The target is the alkylhydroperoxidase AhpD family core domain-containing protein from Gammaproteobacteria, and the binder is a 94-residue minibinder built mostly of helices. Every structure here is modelled, and every verdict on binding is computed from how a structure prediction model scored the interface; nothing was measured.

Target sequence: MTARIAPNELFAHCPRISEHLIELGKTSNDNVPARLRHLVKLRVSQLNHCGFCQVMHASEARADGETQPRLDVLPAWREAPCFTTQEQAALAWAEAVTMIATQPDVSDAFAQAAEQFSNQALIELTTVILEINSWNRIAVSFNFTPEVE

Starting binder: DDDDDDDDDSGKSLKPKNEDELRDAIKKFLLEQLAEVFPDFDDEELEEMYGDDLDSIVDKIVDVYKSGYSVAEIRFYLRMLGFTKANIREVFGI

Co-folded model of the target and the binder:
Amino acid sequence: MTARIAPNELFAHCPRISEHLIELGKTSNDNVPARLRHLVKLRVSQLNHCGFCQVMHASEARADGETQPRLDVLPAWREAPCFTTQEQAALAWAEAVTMIATQPDVSDAFAQAAEQFSNQALIELTTVILEINSWNRIAVSFNFTPEVE
Amino acid sequence: DDDDDDDDDSGKSLKPKNEDELRDAIKKFLLEQLAEVFPDFDDEELEEMYGDDLDSIVDKIVDVYKSGYSVAEIRFYLRMLGFTKANIREVFGI
Repeated sequence: MTARIAPNELFAHCPRISEHLIELGKTSNDNVPARLRHLVKLRVSQLNHCGFCQVMHASEARADGETQPRLDVLPAWREAPCFTTQEQAALAWAEAVTMIATQPDVSDAFAQAAEQFSNQALIELTTVILEINSWNRIAVSFNFTPEVE
Repeated sequence: DDDDDDDDDSGKSLKPKNEDELRDAIKKFLLEQLAEVFPDFDDEELEEMYGDDLDSIVDKIVDVYKSGYSVAEIRFYLRMLGFTKANIREVFGI
């Protein structure tokens, strides 16, 4: 493994960063279904080019009953009729929040998400997006190696 | 990846046999990882260096293991903490 900073070095020098990110993830469990969280985490990981996180979140999705054909077309979800209106709204919001630094006008994605989610659920969904973006940035910037089987 | 657990009761895949033994196994693993970063320190020196922070993190990992998270979610968090697939199988039985 050729990580720039290995996971055990991250832990040794800053043991609480993982603790805080795990706690952030706990706030998202009440109103965003687990299957939807898996899709969102995988899609954000694809956008951020995080191979380490993609392996893990695809595995989570499959363990919770997700199908390989849906995962295969997830990058093209806008054109795939197998995703529900609610899933499409969550994915659109996830992409908008993830790309905010280069595409700051999120109003259309927010309006789409507000049609499908209460404000509480949308806050929880946003928390899922923030958590995975943080993990993606750690794993990519420190070059954590994906373990593909 | 629903591997076998070590419990006598076959219906319990994520429950520890003995929480104190699980805590000891997690702490031993974490000290091994810290020793790779700080090879000149023994376990007692590492425990002193981290003080209560080491026990706090052991507590958090136990809480994740005993939570309502799925096995796959538990594995994700453990992998981000530096556990390999083999470590997770050895320490947690999953």

The starting design lay across several target helices. From its first helix, L30 and L34 met target F11, V37 rested on N8, E9 and A12, and Q33 hydrogen-bonded to N8. In the second helix, Y50 sat at A12, D53 paired with R16, I57 covered F11 and P15, and K60 reached E19 and E23. The third helix brought F76, Y77, R79 and M80 against a patch that included target F52, M56 and W135, with R79 also salt-bridged to E147. Each trial changed the best design so far, called the reference below.

The first trial was K60->L, in the binder's second helix. K60 lay along target E19 and E23 and formed a salt bridge with E23, but its charge was also close to that of target K26. Predicted affinity for the target after K60->L was greatly improved, and L60 became part of the reference. The leucine touched E19, I22, E23 and K26, so it gained I22 while giving up the salt bridge. The likely reason is that an apolar side chain suits I22 and ends the repulsion from K26.

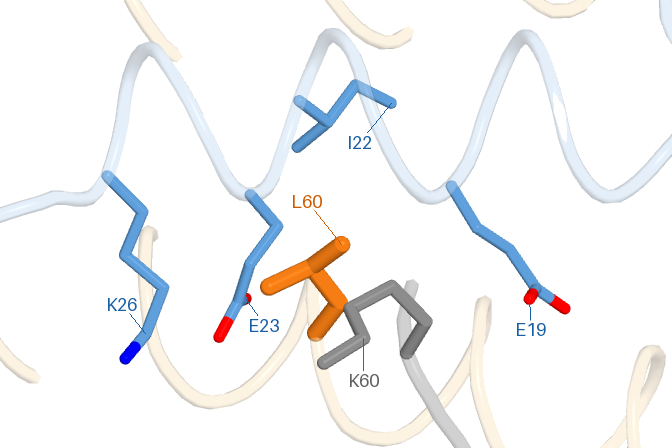
Close-up of K60->L, with the old side chain in gray, the new one in orange and target residues E19, I22, E23 and K26 in blue. The close-ups each come from a single predicted structure, whose polar contacts are dashed; the text follows the consensus of the predictions, so the two can differ.

The second trial combined three swaps: Y50->Q, I57->V and L81->R. In the reference, Y50 touched target A12 and P15 and hydrogen-bonded to the backbone of A12, I57 touched F11 and E19, and L81 touched F11. Between the triple variant and the reference, the variant was predicted to bind much weaker, so the reference stood. Q50 kept the backbone hydrogen bond but lost A12's side, V57 moved from F11 to P15, and L30 and L34 both lost F11. Less apolar cover over F11 probably hurt, though the trial cannot say which swap was to blame.

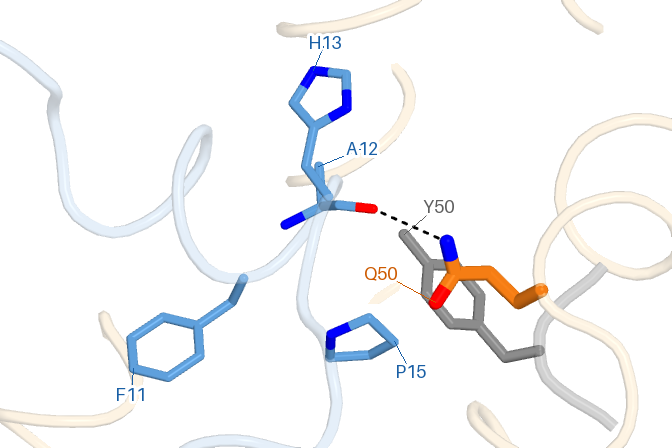
Close-up of Y50->Q, with target residues F11, A12, H13 and P15.

Next came I57->L alone, at a position where isoleucine touched target F11 and E19. The binder bearing I57->L was predicted to stick to the target worse than the reference, and it was dropped. L57 held F11 but lost E19, and the neighboring D53 lost its salt bridge with target R16. Leucine is as greasy as isoleucine, so the difference probably lies in shape rather than polarity.

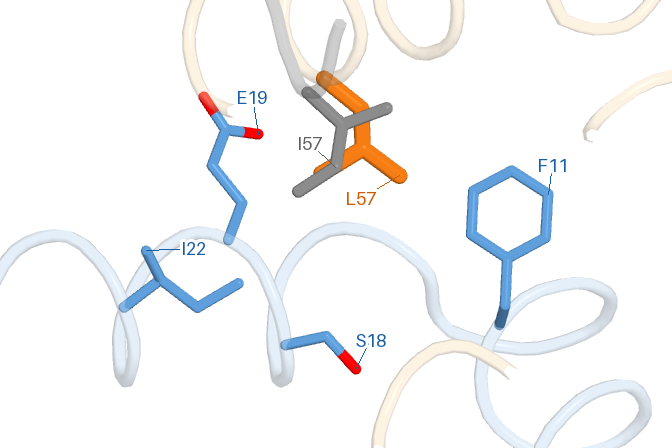
Close-up of I57->L, with target residues F11, S18, E19 and I22.

The fourth trial was R79->N in the third helix. R79 lay against target F52 and M56 and made a salt bridge with E147. Introduced into the reference, R79->N produced a predicted loss in binding, and arginine stayed. N79 still touched F52 and M56, but the salt bridge was gone, as expected for a shorter, uncharged side chain, and that is the plainest explanation for the loss.

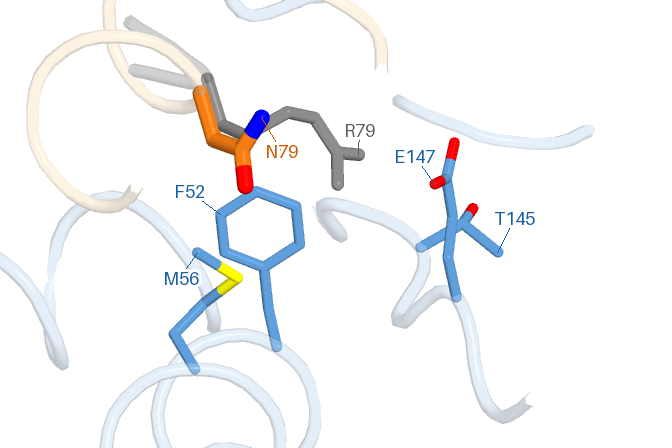
Close-up of R79->N, with target residues F52, M56, T145 and E147.

The fifth trial, S56->T, was a small change in the second helix, where S56 only grazed target E19. Predicted affinity for the target after S56->T was improved, and T56 joined L60 in the reference. The threonine made firmer contact with E19, and I57 picked up S18. Against that, D53 lost its salt bridge with R16 and L60 lost I22. The extra methyl group may simply fill space beside E19 better.

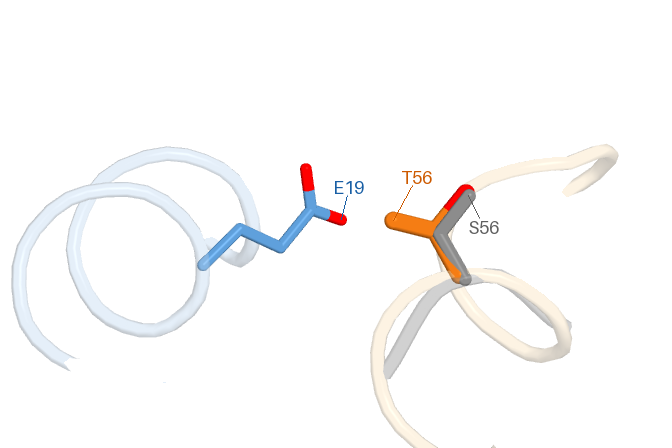
Close-up of S56->T, with target residue E19.

Y77->N followed, in the third helix. Y77 touched target I22, E131 and W135 and hydrogen-bonded to E131. Set against the reference, the Y77->N variant was predicted to bind much weaker, so tyrosine was kept. N77 retained only I22. Asparagine has no aromatic ring to offer W135, and the link to E131 went too; new contacts elsewhere, including Y69 at target K26, did not make up for it.

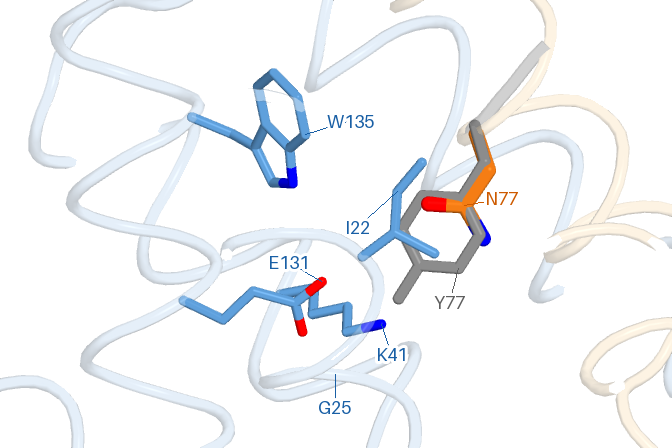
Close-up of Y77->N, with target residues I22, G25, K41, E131 and W135.

The seventh trial returned to position 57 with I57->V. By now I57 touched target F11, S18 and E19. The binder bearing I57->V was predicted to stick to the target about as well as the reference, which was left unchanged. V57 kept F11 and E19 and lost S18, while L81 gained I22. Valine is only slightly smaller and still apolar, which probably explains why so little changed.

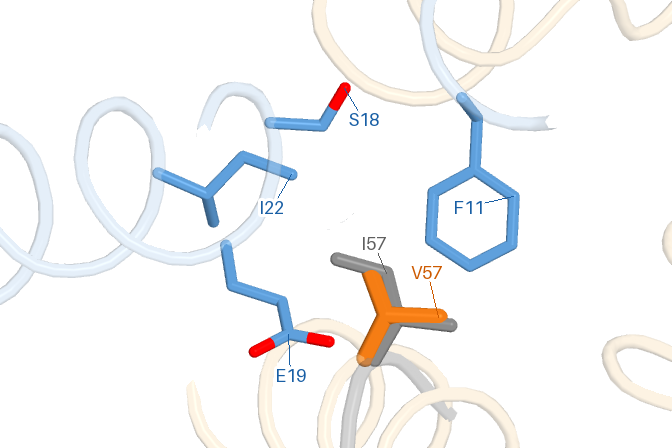
Close-up of I57->V, with target residues F11, S18, E19 and I22.

Then three swaps went in together: I57->L, R75->Y and R79->L. I57 had the contacts just described, R75 touched target M56, and R79 combined F52 and M56 with its salt bridge to E147. Introduced into the reference, the trio produced a large predicted loss in binding, and none was carried forward. L57 lost S18, Y75 hardly reached M56, and L79 kept its apolar neighbors but not the salt bridge. Losing that charge pair probably contributed, but the three effects cannot be separated.

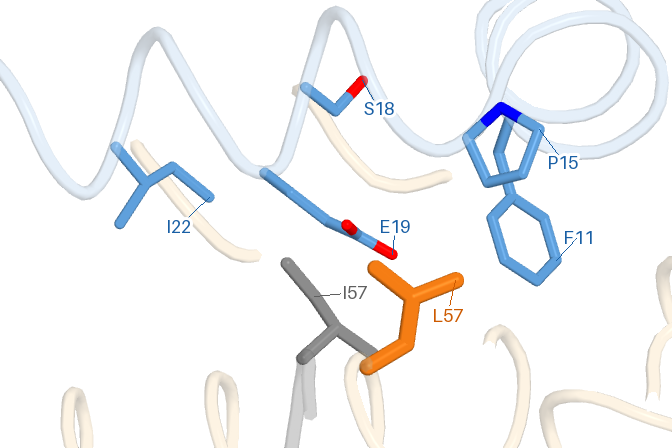
Close-up of I57->L, with target residues F11, P15, S18, E19 and I22.

The ninth trial was F76->L in the third helix. F76 nestled among target C53, M56, H57 and W135. Predicted affinity for the target after F76->L was reduced, and phenylalanine stayed. L76 touched F52, M56 and W135 but lost C53 and H57, and E73 lost its salt bridge with target R37. A smaller side chain without a ring probably fills this pocket less well.

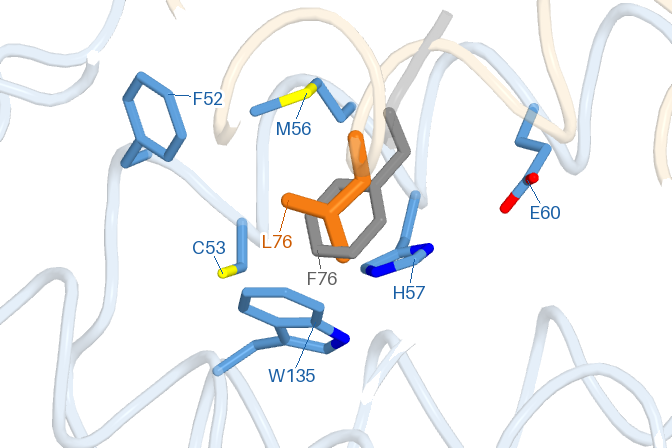
Close-up of F76->L, with target residues F52, C53, M56, H57, E60 and W135.

The tenth trial joined Y50->F, V64->M and A86->K. Y50 touched target F11, A12 and P15 and hydrogen-bonded to the backbone of A12; V64 touched K26; A86 had no steady contact. Between this triple variant and the reference, the variant was predicted to bind tighter, so F50, M64 and K86 were all adopted. F50 kept A12 and P15 without the hydrogen bond, M64 reached I22 as well as K26, and K86 still touched nothing. The longer M64 may have helped by covering I22, but the gain cannot be assigned to any one swap.

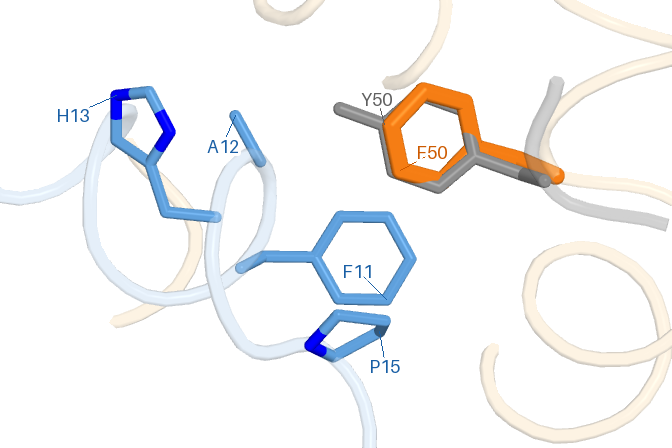
Close-up of Y50->F, with target residues F11, A12, H13 and P15.

The eleventh trial combined F50->Y, D63->E and E73->Y. In the reference, F50 touched target A12 and P15, D63 formed a salt bridge with K26, and E73 paired with R37 while touching H38 and E60. The binder bearing all three was predicted to stick to the target worse than the reference, which stood. Y50 regained F11 and the hydrogen bond to A12's backbone, but E63 hardly reached K26, and Y73 gave up R37 for a hydrogen bond to the backbone of G25. Two lost charge pairs are a likely cause, with the shares of the three swaps unresolved.

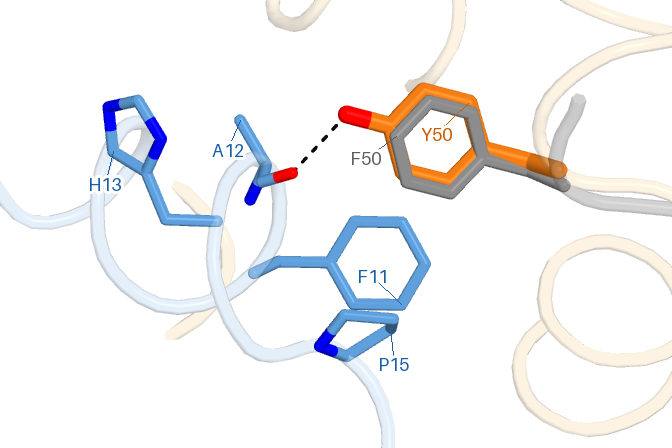
Close-up of F50->Y, with target residues F11, A12, H13 and P15.

F76->N tested a polar side chain where F76 touched target C53, M56, H57 and W135. Introduced into the reference, F76->N produced a predicted loss in binding, and F76 remained. N76 hydrogen-bonded to E60 and to the backbone of M56, yet lost C53, H57 and W135. The new polar links probably could not repay the missing apolar, aromatic surface.

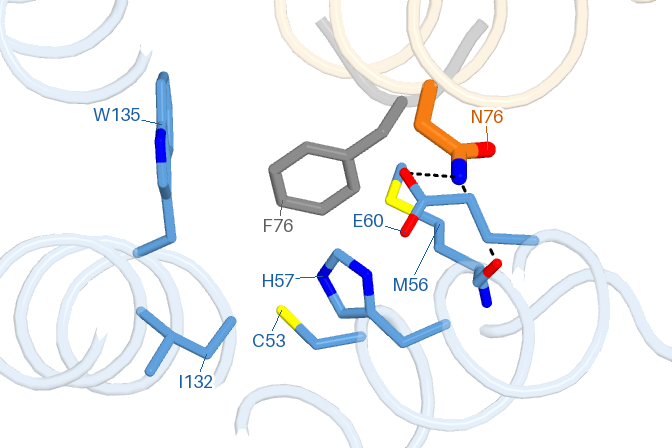
Close-up of F76->N, with target residues C53, M56, H57, E60, I132 and W135.

F76->M then put a long, flexible apolar side chain in the same place, against the same four target residues. Predicted affinity for the target after F76->M was reduced, and the swap was rejected. M76 kept M56, H57 and W135, losing only C53, while Y69 lost its hydrogen bond to the backbone of G25. With so much contact kept, the missing aromatic ring is the likeliest difference.

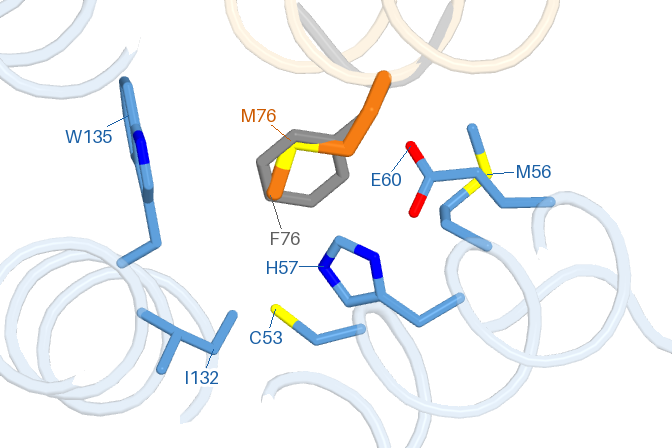
Close-up of F76->M, with target residues C53, M56, H57, E60, I132 and W135.

The fourteenth trial was L81->H in the third helix, where L81 touched target F11 and I22. Between the L81->H variant and the reference, the variant was predicted to bind weaker, so leucine was retained. H81 kept F11 and added a hydrogen bond to S18, but lost I22, and I57 lost S18. A more polar side chain probably suits this greasy spot poorly.

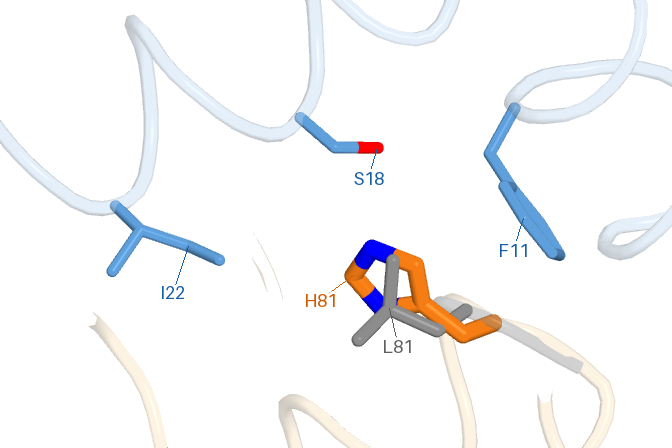
Close-up of L81->H, with target residues F11, S18 and I22.

The fifteenth trial, V37->K, was in the first helix, where V37 touched target N8, E9 and A12. The binder bearing V37->K was predicted to stick to the target worse than the reference, and V37 was kept. K37 formed a salt bridge with E9 and reached H13, losing only N8. The contacts alone do not explain this result; a charged side chain beside A12 may cost more than the salt bridge returns.

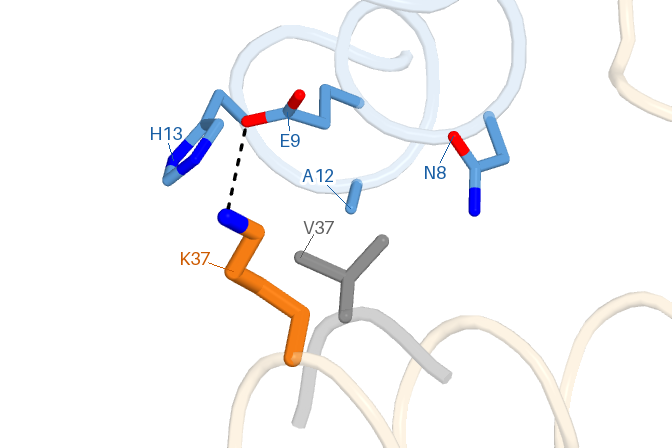
Close-up of V37->K, with target residues N8, E9, A12 and H13.

The best design overall was therefore the one that emerged from the tenth trial, carrying K60->L, S56->T, Y50->F, V64->M and A86->K. It was predicted to bind far better than the starting design.

Final binder: DDDDDDDDDSGKSLKPKNEDELRDAIKKFLLEQLAEVFPDFDDEELEEMFGDDLDTIVDLIVDMYKSGYSVAEIRFYLRMLGFTKKNIREVFGI

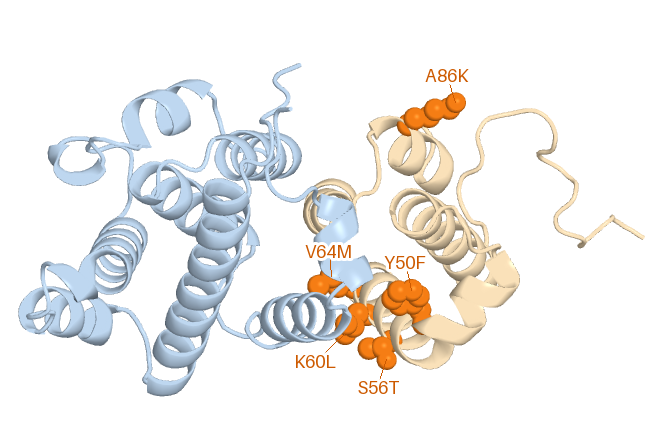
The whole final complex, with the target in pale blue, the binder in pale orange and the side chains that differ from the start as orange spheres.

For this target, the predictions favor an apolar stripe along the binder's second helix, facing target F11, P15 and I22. Leucine at 60 has the clearest support, and threonine at 56 adds a smaller gain beside E19. At 57, isoleucine and valine look interchangeable, while leucine alone was worse. Phenylalanine at 50 and methionine at 64 belong to a winning combination, but neither was tested alone.

The third helix needs aromatic rings near W135: phenylalanine at 76, where leucine, methionine and asparagine all fell short, and tyrosine at 77, where asparagine was very costly. Position 79 wants arginine, which can lie on F52 and M56 while pairing with E147. Leucine is favored at 81 and valine at 37, even though their polar replacements found new partners. D63 and E73 seem worth keeping for their pairings with K26 and R37, though they were changed only together. What to avoid, on these predictions, is trading apolar or aromatic cover for a single new polar contact, or giving up the arginine that answers E147.